Designing a nanobody against a MerR family transcriptional regulator

The target is a MerR family transcriptional regulator from Actinomycetota, possibly a single domain of it: MRIGELAELTGTTPRTLRYYEEVGLLGSAERRAQGTHRTYTQADVDRVREVIRLRDLLGLSLDQLSQLLEAESARAELRREYRASDDPHRRRQILERGLEHLETQLELVRSRREEIEQLEGELVARRHAVLHELAELGR

The starting nanobody, numbered sequentially rather than by an antibody scheme, is: QVQLAESGGGLVQPGGSLRLSCSASGGDGVIDTMGWYRQAPGKQRELVASIELFLLSDTNYADSVKGRFTISRDNVEKRVYLEMNNLKPEDTAVYYCNAEENFKDYWGQGTQVTVSS

Predicted structure:
């Protein structure tokens, strides 16, 4: 399928999809041009839908989302290597590497949580000020 | 430990279609991957398709089934499906659901798929 059909199937635009490709969120190296045109598969539809869902859910920047998803891909590969190995030393190394990726992912998510908590604190302070003024007017 | 329940196998003619289903229940660990393996008589168990369940839904397929089989997941339940189209006699095997829970592989009982004219 062409980028226009991909955009329609995923509820986005060709401009948005090109931007996602530019920043590395689509990640497909298997796309082959037929002649001078790019073509896409069902796997690309599924990937774009996942990216959009996660962007909306997490509220991360595109750079942060790319880092989160890249770490998850690395964790998935490490889990496959763990299942294929029976060497305890190699298994320990794999678990340690996986933990590093998890800590990166946790830092990204915690940073977003801290931003939301800061905004909540600002809103609470403003609510307090309004309530105080209401009490003063009712005196 | 996770318990896996498979369904959807059977007998079908070449070129036909089947849909396998597998549900995971009873475990208290983290399940990051589910999928399907198959084993024909006298052969080793081989990967057919797998899908990631956390943050991404990346899939892997054996070369022999690419373009014919599609793995998918339920967004709410720990359940996966294998849509098998354009079935061939060489797809005949026992199909096993697999889940990775806390770095360990767990297996269903298997369901027979037979493709014969």

Every structure and effect described here comes from computational prediction of the interface, not from measurement.

What happens when the binder's phenylalanine 54 changes to methionine, leucine 55 to arginine and phenylalanine 103 to tyrosine? On the target, Glu72 meets the first two, Leu68 the leucine, and Arg79, Tyr82 and Leu95 the third. Predicted affinity falls sharply, and the starting design remains the parent sequence. The variant cannot be placed reliably on the target, so contacts offer no explanation.

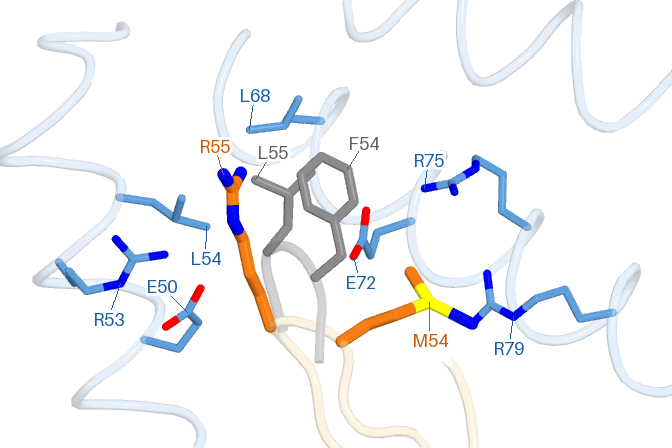
Leucine 55 to arginine and phenylalanine 54 to methionine, with old side chains gray, new ones orange, and target residues including Leu68 and Glu72 blue. These views use one predicted model apiece and draw its polar contacts as dashes; the text follows the consensus of the predictions, so the two can differ.

What about aspartate 32 to glutamate with leucine 56 to valine? The aspartate pairs with the target's Arg75 and Arg79, and the leucine rests on its Leu69 and Glu72. This variant is a better predicted binder and becomes the parent sequence. Glu32 keeps the Arg75 salt bridge, Val56 meets the target's Arg47, Glu50 and Leu69, and the binder's Leu55 reaches target Leu54 and Leu69. The smaller valine may let its loop settle closer, though either substitution could be responsible.

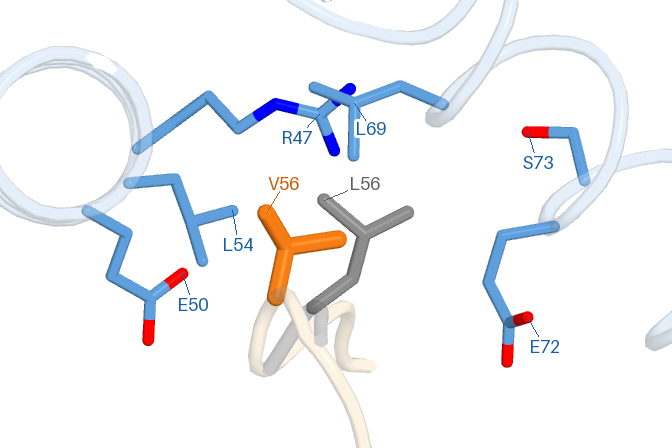
Leucine 56 to valine, with target Arg47, Glu50, Leu69 and Glu72.

How does the binder fare with serine 57 to tyrosine, aspartate 58 to threonine and lysine 104 to glutamate? The serine hydrogen-bonds to the target's Glu50, the aspartate pairs with its Arg47, and the lysine has no lasting contact. The set is predicted to weaken binding. Tyr57 lies against target Asp46 and Glu50, Thr58 only grazes Arg47, and Glu104 remains unengaged. The lost salt bridge is a plausible cost.

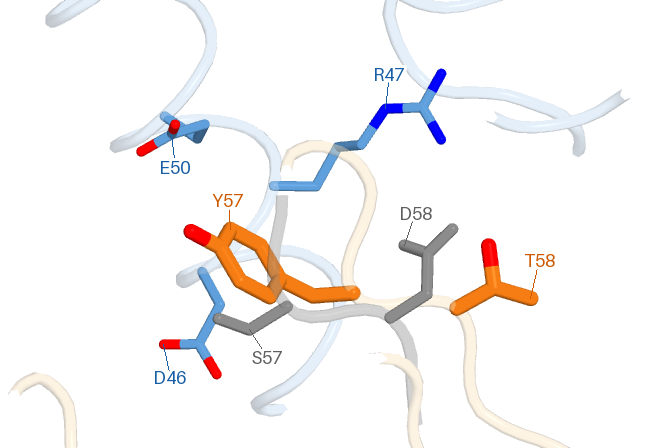
Serine 57 to tyrosine and aspartate 58 to threonine, with target Asp46, Arg47 and Glu50.

What follows from glutamate 52 to aspartate, serine 57 to arginine and asparagine 98 to alanine? The glutamate pairs with the target's Arg79 and the serine bonds to its Glu50, while the asparagine has no regular partner. A much weaker binder is expected. None of the new residues holds a contact, and the binder's Thr33 loses its hydrogen bond to Arg79. Aspartate may be too short to reach that arginine, although its effect is not isolated.

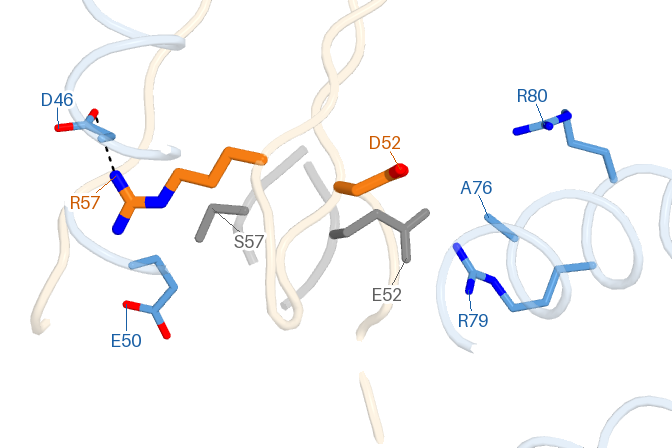
Serine 57 to arginine and glutamate 52 to aspartate, with target Glu50 and Arg79.

The binder's Thr33 hydrogen-bonds to the target's Arg79, so what does threonine 33 to serine do? Predicted affinity rises, and the serine joins the parent sequence. Ser33 only brushes Arg79, and the binder's Glu52 now sits near the like-charged target Glu72. These contacts do not explain the gain.

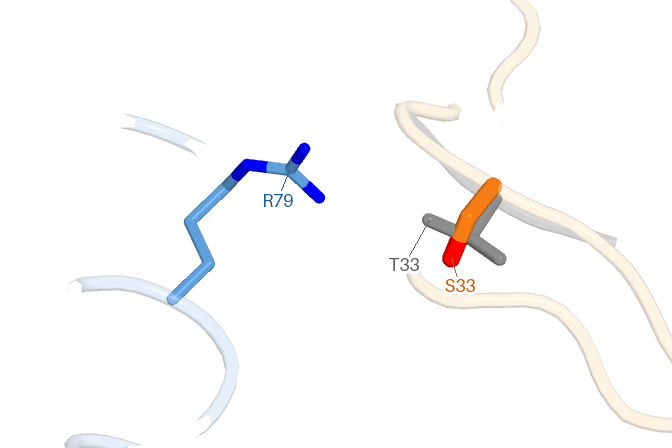
Threonine 33 to serine, with target Arg79.

What comes of isoleucine 31 to proline, glutamate 32 to asparagine and phenylalanine 103 to asparagine? The isoleucine has no stable contact, the glutamate pairs with the target's Arg75, and the phenylalanine lies against its Tyr82 and Leu95. Together they are predicted to destabilize the complex greatly. Pro31 stays unengaged, Asn32 touches target Arg79 without a salt bridge, and Asn103 keeps only Tyr82. Lost charge pairing and hydrophobic contact probably contribute, and proline may also constrain the loop.

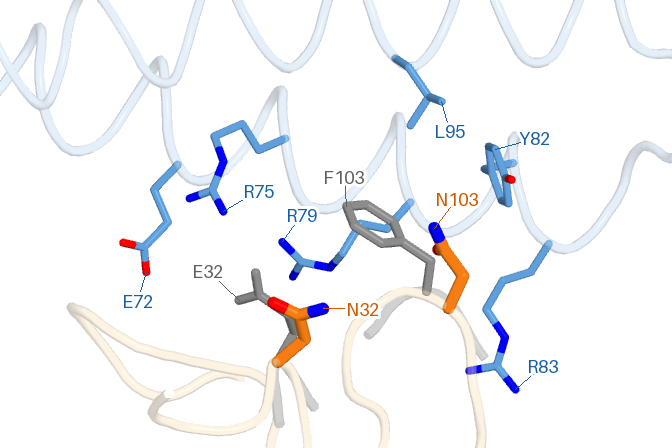
Phenylalanine 103 and glutamate 32 each to asparagine, with target Arg75, Arg79, Tyr82 and Leu95.

And glutamate 32 to asparagine with serine 33 to asparagine? In the parent sequence, the glutamate pairs with the target's Arg75 and the serine skims its Arg79. The result is a poorer predicted binder. Asn32 rests on Arg79 and Asn33 hardly reaches it. At target Arg83, the binder gains a hydrogen bond from Asn98 but loses the salt bridge from Glu100. Reduced charge pairing with both Arg75 and Arg83 may be the cause.

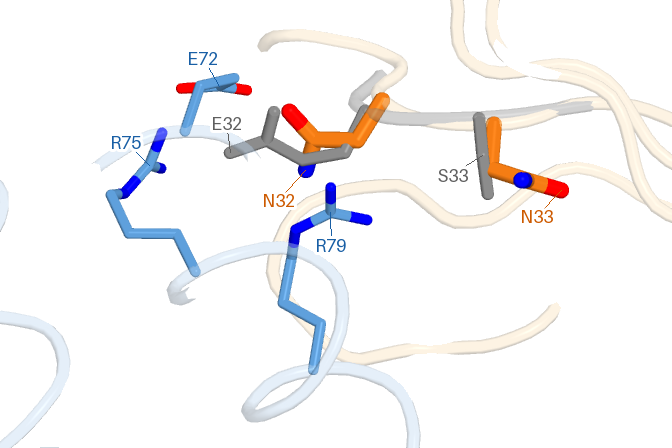
Glutamate 32 and serine 33 each to asparagine, with target Glu72, Arg75 and Arg79.

What is the effect of aspartate 58 to lysine and aspartate 105 to glutamate? These aspartates pair with the target's Arg47 and Arg83, respectively. Predicted affinity falls steeply. Glu105 preserves its salt bridge, whereas Lys58 loses Arg47 and merely grazes target Ser73. Reversing the charge beside an arginine is the likelier cause.

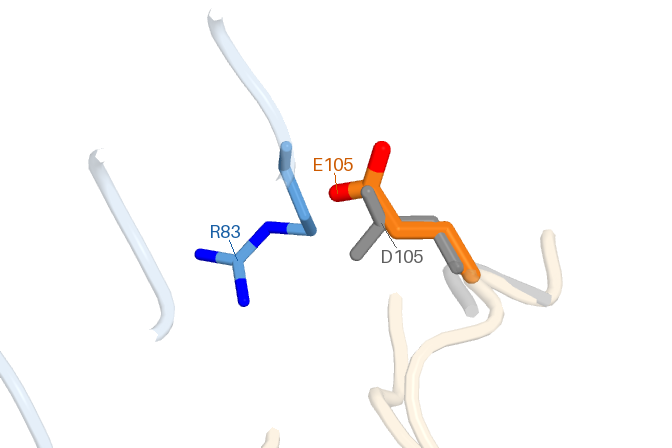
Aspartate 105 to glutamate, with target Arg83.

What does serine 57 to tyrosine do alone, given the serine's hydrogen bonds to target Glu50? Predicted affinity is essentially unchanged, and the parent sequence keeps serine. The ring lies against the target's Asp46 and Glu50, perhaps compensating for the lost bonds. This suggests that the earlier decline with this tyrosine owed more to the accompanying substitutions.

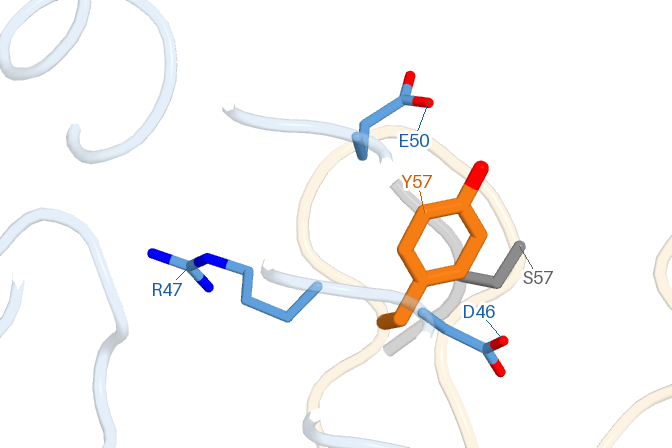
Serine 57 to tyrosine, with target Asp46, Arg47 and Glu50.

How do valine 30 to isoleucine, serine 57 to tyrosine and phenylalanine 103 to tyrosine act together? The valine has no persistent contact, the serine bonds to the target's Glu50, and the phenylalanine meets its Tyr82 and Leu95. They are predicted to strengthen binding, and all three enter the parent sequence. Ile30 remains unengaged, Tyr57 rests on target Asp46 and Glu50, and Tyr103 adds target Arg79 to its neighbors. The binder's Glu52 also gains a salt bridge to target Arg80 and no longer crowds Glu72. Since Tyr57 alone is neutral, the gain probably needs at least one of the other substitutions.

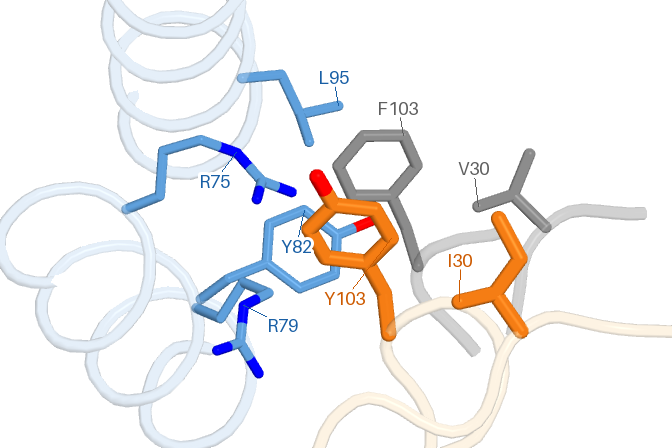
Phenylalanine 103 to tyrosine and valine 30 to isoleucine, with target Arg75, Arg79, Tyr82 and Leu95.

What about glutamate 52 to tyrosine with glutamate 100 to aspartate? Both glutamates pair with the target's Arg79, the first also with Arg80 and the second with Arg83. This variant is expected to be a far weaker binder. Tyr52 hydrogen-bonds to target Glu72, and Asp100 retains a salt bridge only to Arg79. New polar contacts elsewhere apparently cannot replace the original charge pairing.

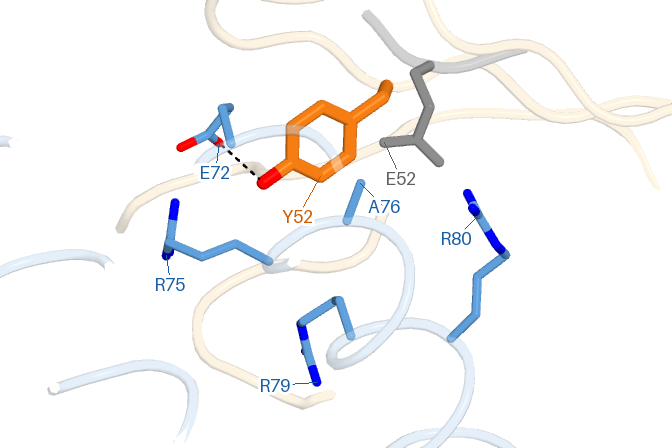
Glutamate 52 to tyrosine, with target Glu72, Ala76, Arg79 and Arg80.

The binder's Tyr57 lies against the target's acidic Asp46 and Glu50, so how does tyrosine 57 to arginine fare? It is predicted to destabilize the complex. Arg57 forms a salt bridge with Glu50, but the binder's Leu55 loses Glu50 and its Val56 loses target Arg47. The new pair seems to come at the expense of the loop's fit.

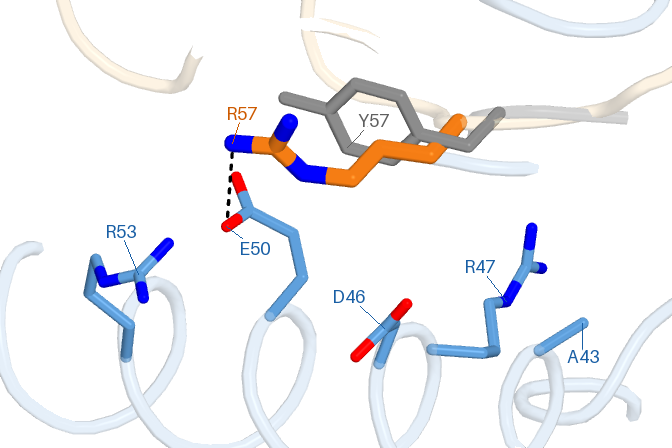
Tyrosine 57 to arginine, with target Asp46, Arg47 and Glu50.

What does valine 56 to tyrosine bring? The valine sits among the target's Arg47, Leu69 and Glu72, with a backbone hydrogen bond to Arg47. Predicted affinity falls. Tyr56 still touches Arg47 and Leu69 but lacks that bond, and the binder's Asp58 loses its hydrogen bond to target Ser73. The ring is probably too bulky here.

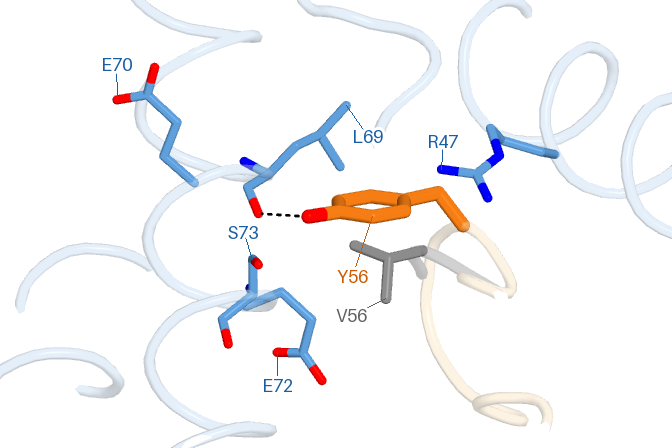
Valine 56 to tyrosine, with target Arg47, Leu69, Glu72 and Ser73.

What results from phenylalanine 54 to lysine, glutamate 100 to tyrosine and tyrosine 103 to glutamate? On the target, the first touches Glu72, the second pairs with Arg79 and Arg83, and the third meets Arg79, Tyr82 and Leu95. The variant is a much poorer predicted binder. No dependable arrangement of the complex emerges, so blaming lost aromatic packing and salt bridges is conjecture.

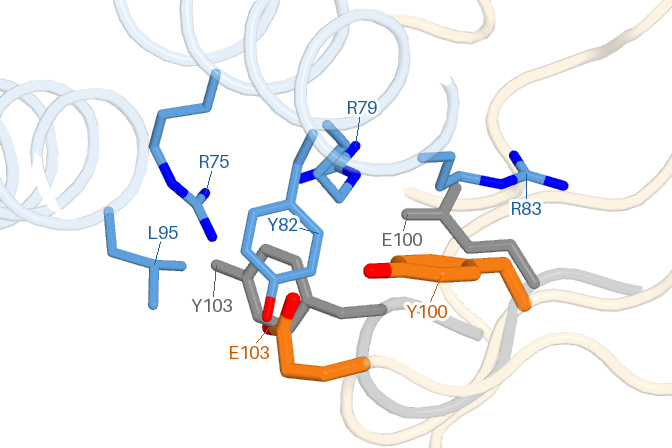
Glutamate 100 to tyrosine and tyrosine 103 to glutamate, with target Arg79, Tyr82, Arg83 and Leu95.

How about phenylalanine 54 to isoleucine with leucine 55 to arginine? Both old residues touch the target's Glu72, and the leucine also meets its Glu50 and Leu54. The pair is predicted to weaken binding. Arg55 keeps those neighbors and adds a salt bridge to Glu72, but Ile54 scarcely reaches Glu72, and the binder's Glu32 switches its salt bridge from target Arg75 to Arg79. Losing the ring's broad surface may outweigh the added charge pair.

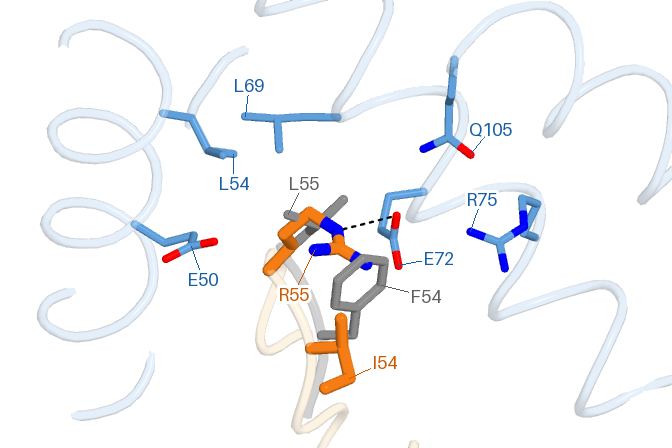
Leucine 55 to arginine and phenylalanine 54 to isoleucine, with target Glu50, Leu54 and Glu72.

Where do isoleucine 51 to leucine, tyrosine 57 to asparagine and glutamate 100 to tyrosine lead? The isoleucine grazes the target's Ala43, the tyrosine covers its Asp46 and Glu50, and the glutamate pairs with its Arg79 and Arg83. A weaker binder is expected. Leu51 holds no contact, Asn57 bonds to the Ala43 backbone and touches target Arg47, and Tyr100 meets Arg79 and Arg83 without salt bridges. The missing negative charge is one likely factor.

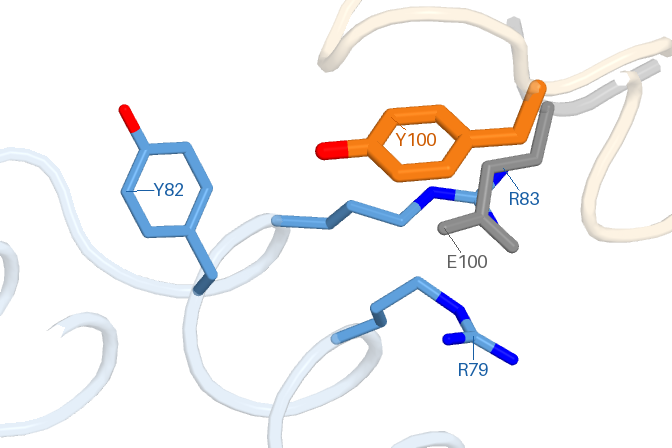
Glutamate 100 to tyrosine, with target Arg79, Tyr82 and Arg83.

What happens with valine 56 to isoleucine, tyrosine 57 to glutamine and aspartate 58 to glutamate? On the target, the valine meets Arg47, Leu69 and Glu72, the tyrosine Asp46 and Glu50, and the aspartate Arg47 and Ser73. Predicted affinity falls. Ile56 rests on Glu50 and Leu69, Gln57 only skims the two acids, and Glu58 keeps the Ser73 hydrogen bond but loses the Arg47 salt bridge. Holding Arg47 appears to depend on size as well as charge.

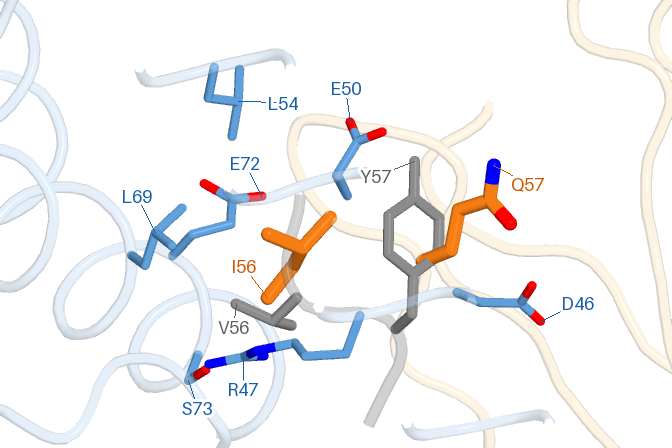
Valine 56 to isoleucine and tyrosine 57 to glutamine, with target Asp46, Arg47, Glu50 and Leu69.

The best design carries Ile30, Glu32, Ser33, Val56, Tyr57 and Tyr103, and is a far better predicted binder than the start, with a confidently modelled interface. Its sequence is: QVQLAESGGGLVQPGGSLRLSCSASGGDGIIESMGWYRQAPGKQRELVASIELFLVYDTNYADSVKGRFTISRDNVEKRVYLEMNNLKPEDTAVYYCNAEENYKDYWGQGTQVTVSS

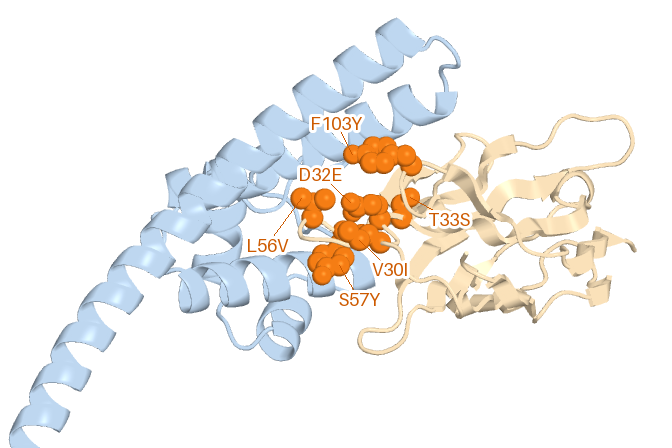
The whole final complex, with the target pale blue, the binder pale orange and side chains that differ from the start as orange spheres.

The predictions favor a binder that meets this target's helical arginines with acidic side chains of suitable reach. The binder's Glu32 pairs with target Arg75, Glu52 with Arg79 and Arg80, Asp58 with Arg47, Glu100 with Arg79 and Arg83, and Asp105 with Arg83.

Around these charges, they favor close packing. The binder's aromatic Phe54 lies on target Glu72, its aliphatic Leu55 and compact Val56 meet target Leu54 and Leu69, respectively, and a ring at 103 rests against target Tyr82 and Leu95. Binder position 57 accepts serine or tyrosine, and position 33 prefers serine to threonine for reasons the contacts leave open.

The clearest things to avoid in the binder are tyrosine at 56 and arginine at 57, each of which lowers predicted affinity on its own. Combined substitutions also argue, less directly, against removing the acids, shortening those at 52 and 100, reversing the charge at 58, or giving up the rings at 54 and 103. A new salt bridge is no assurance of stronger predicted binding when neighboring contacts are lost with it.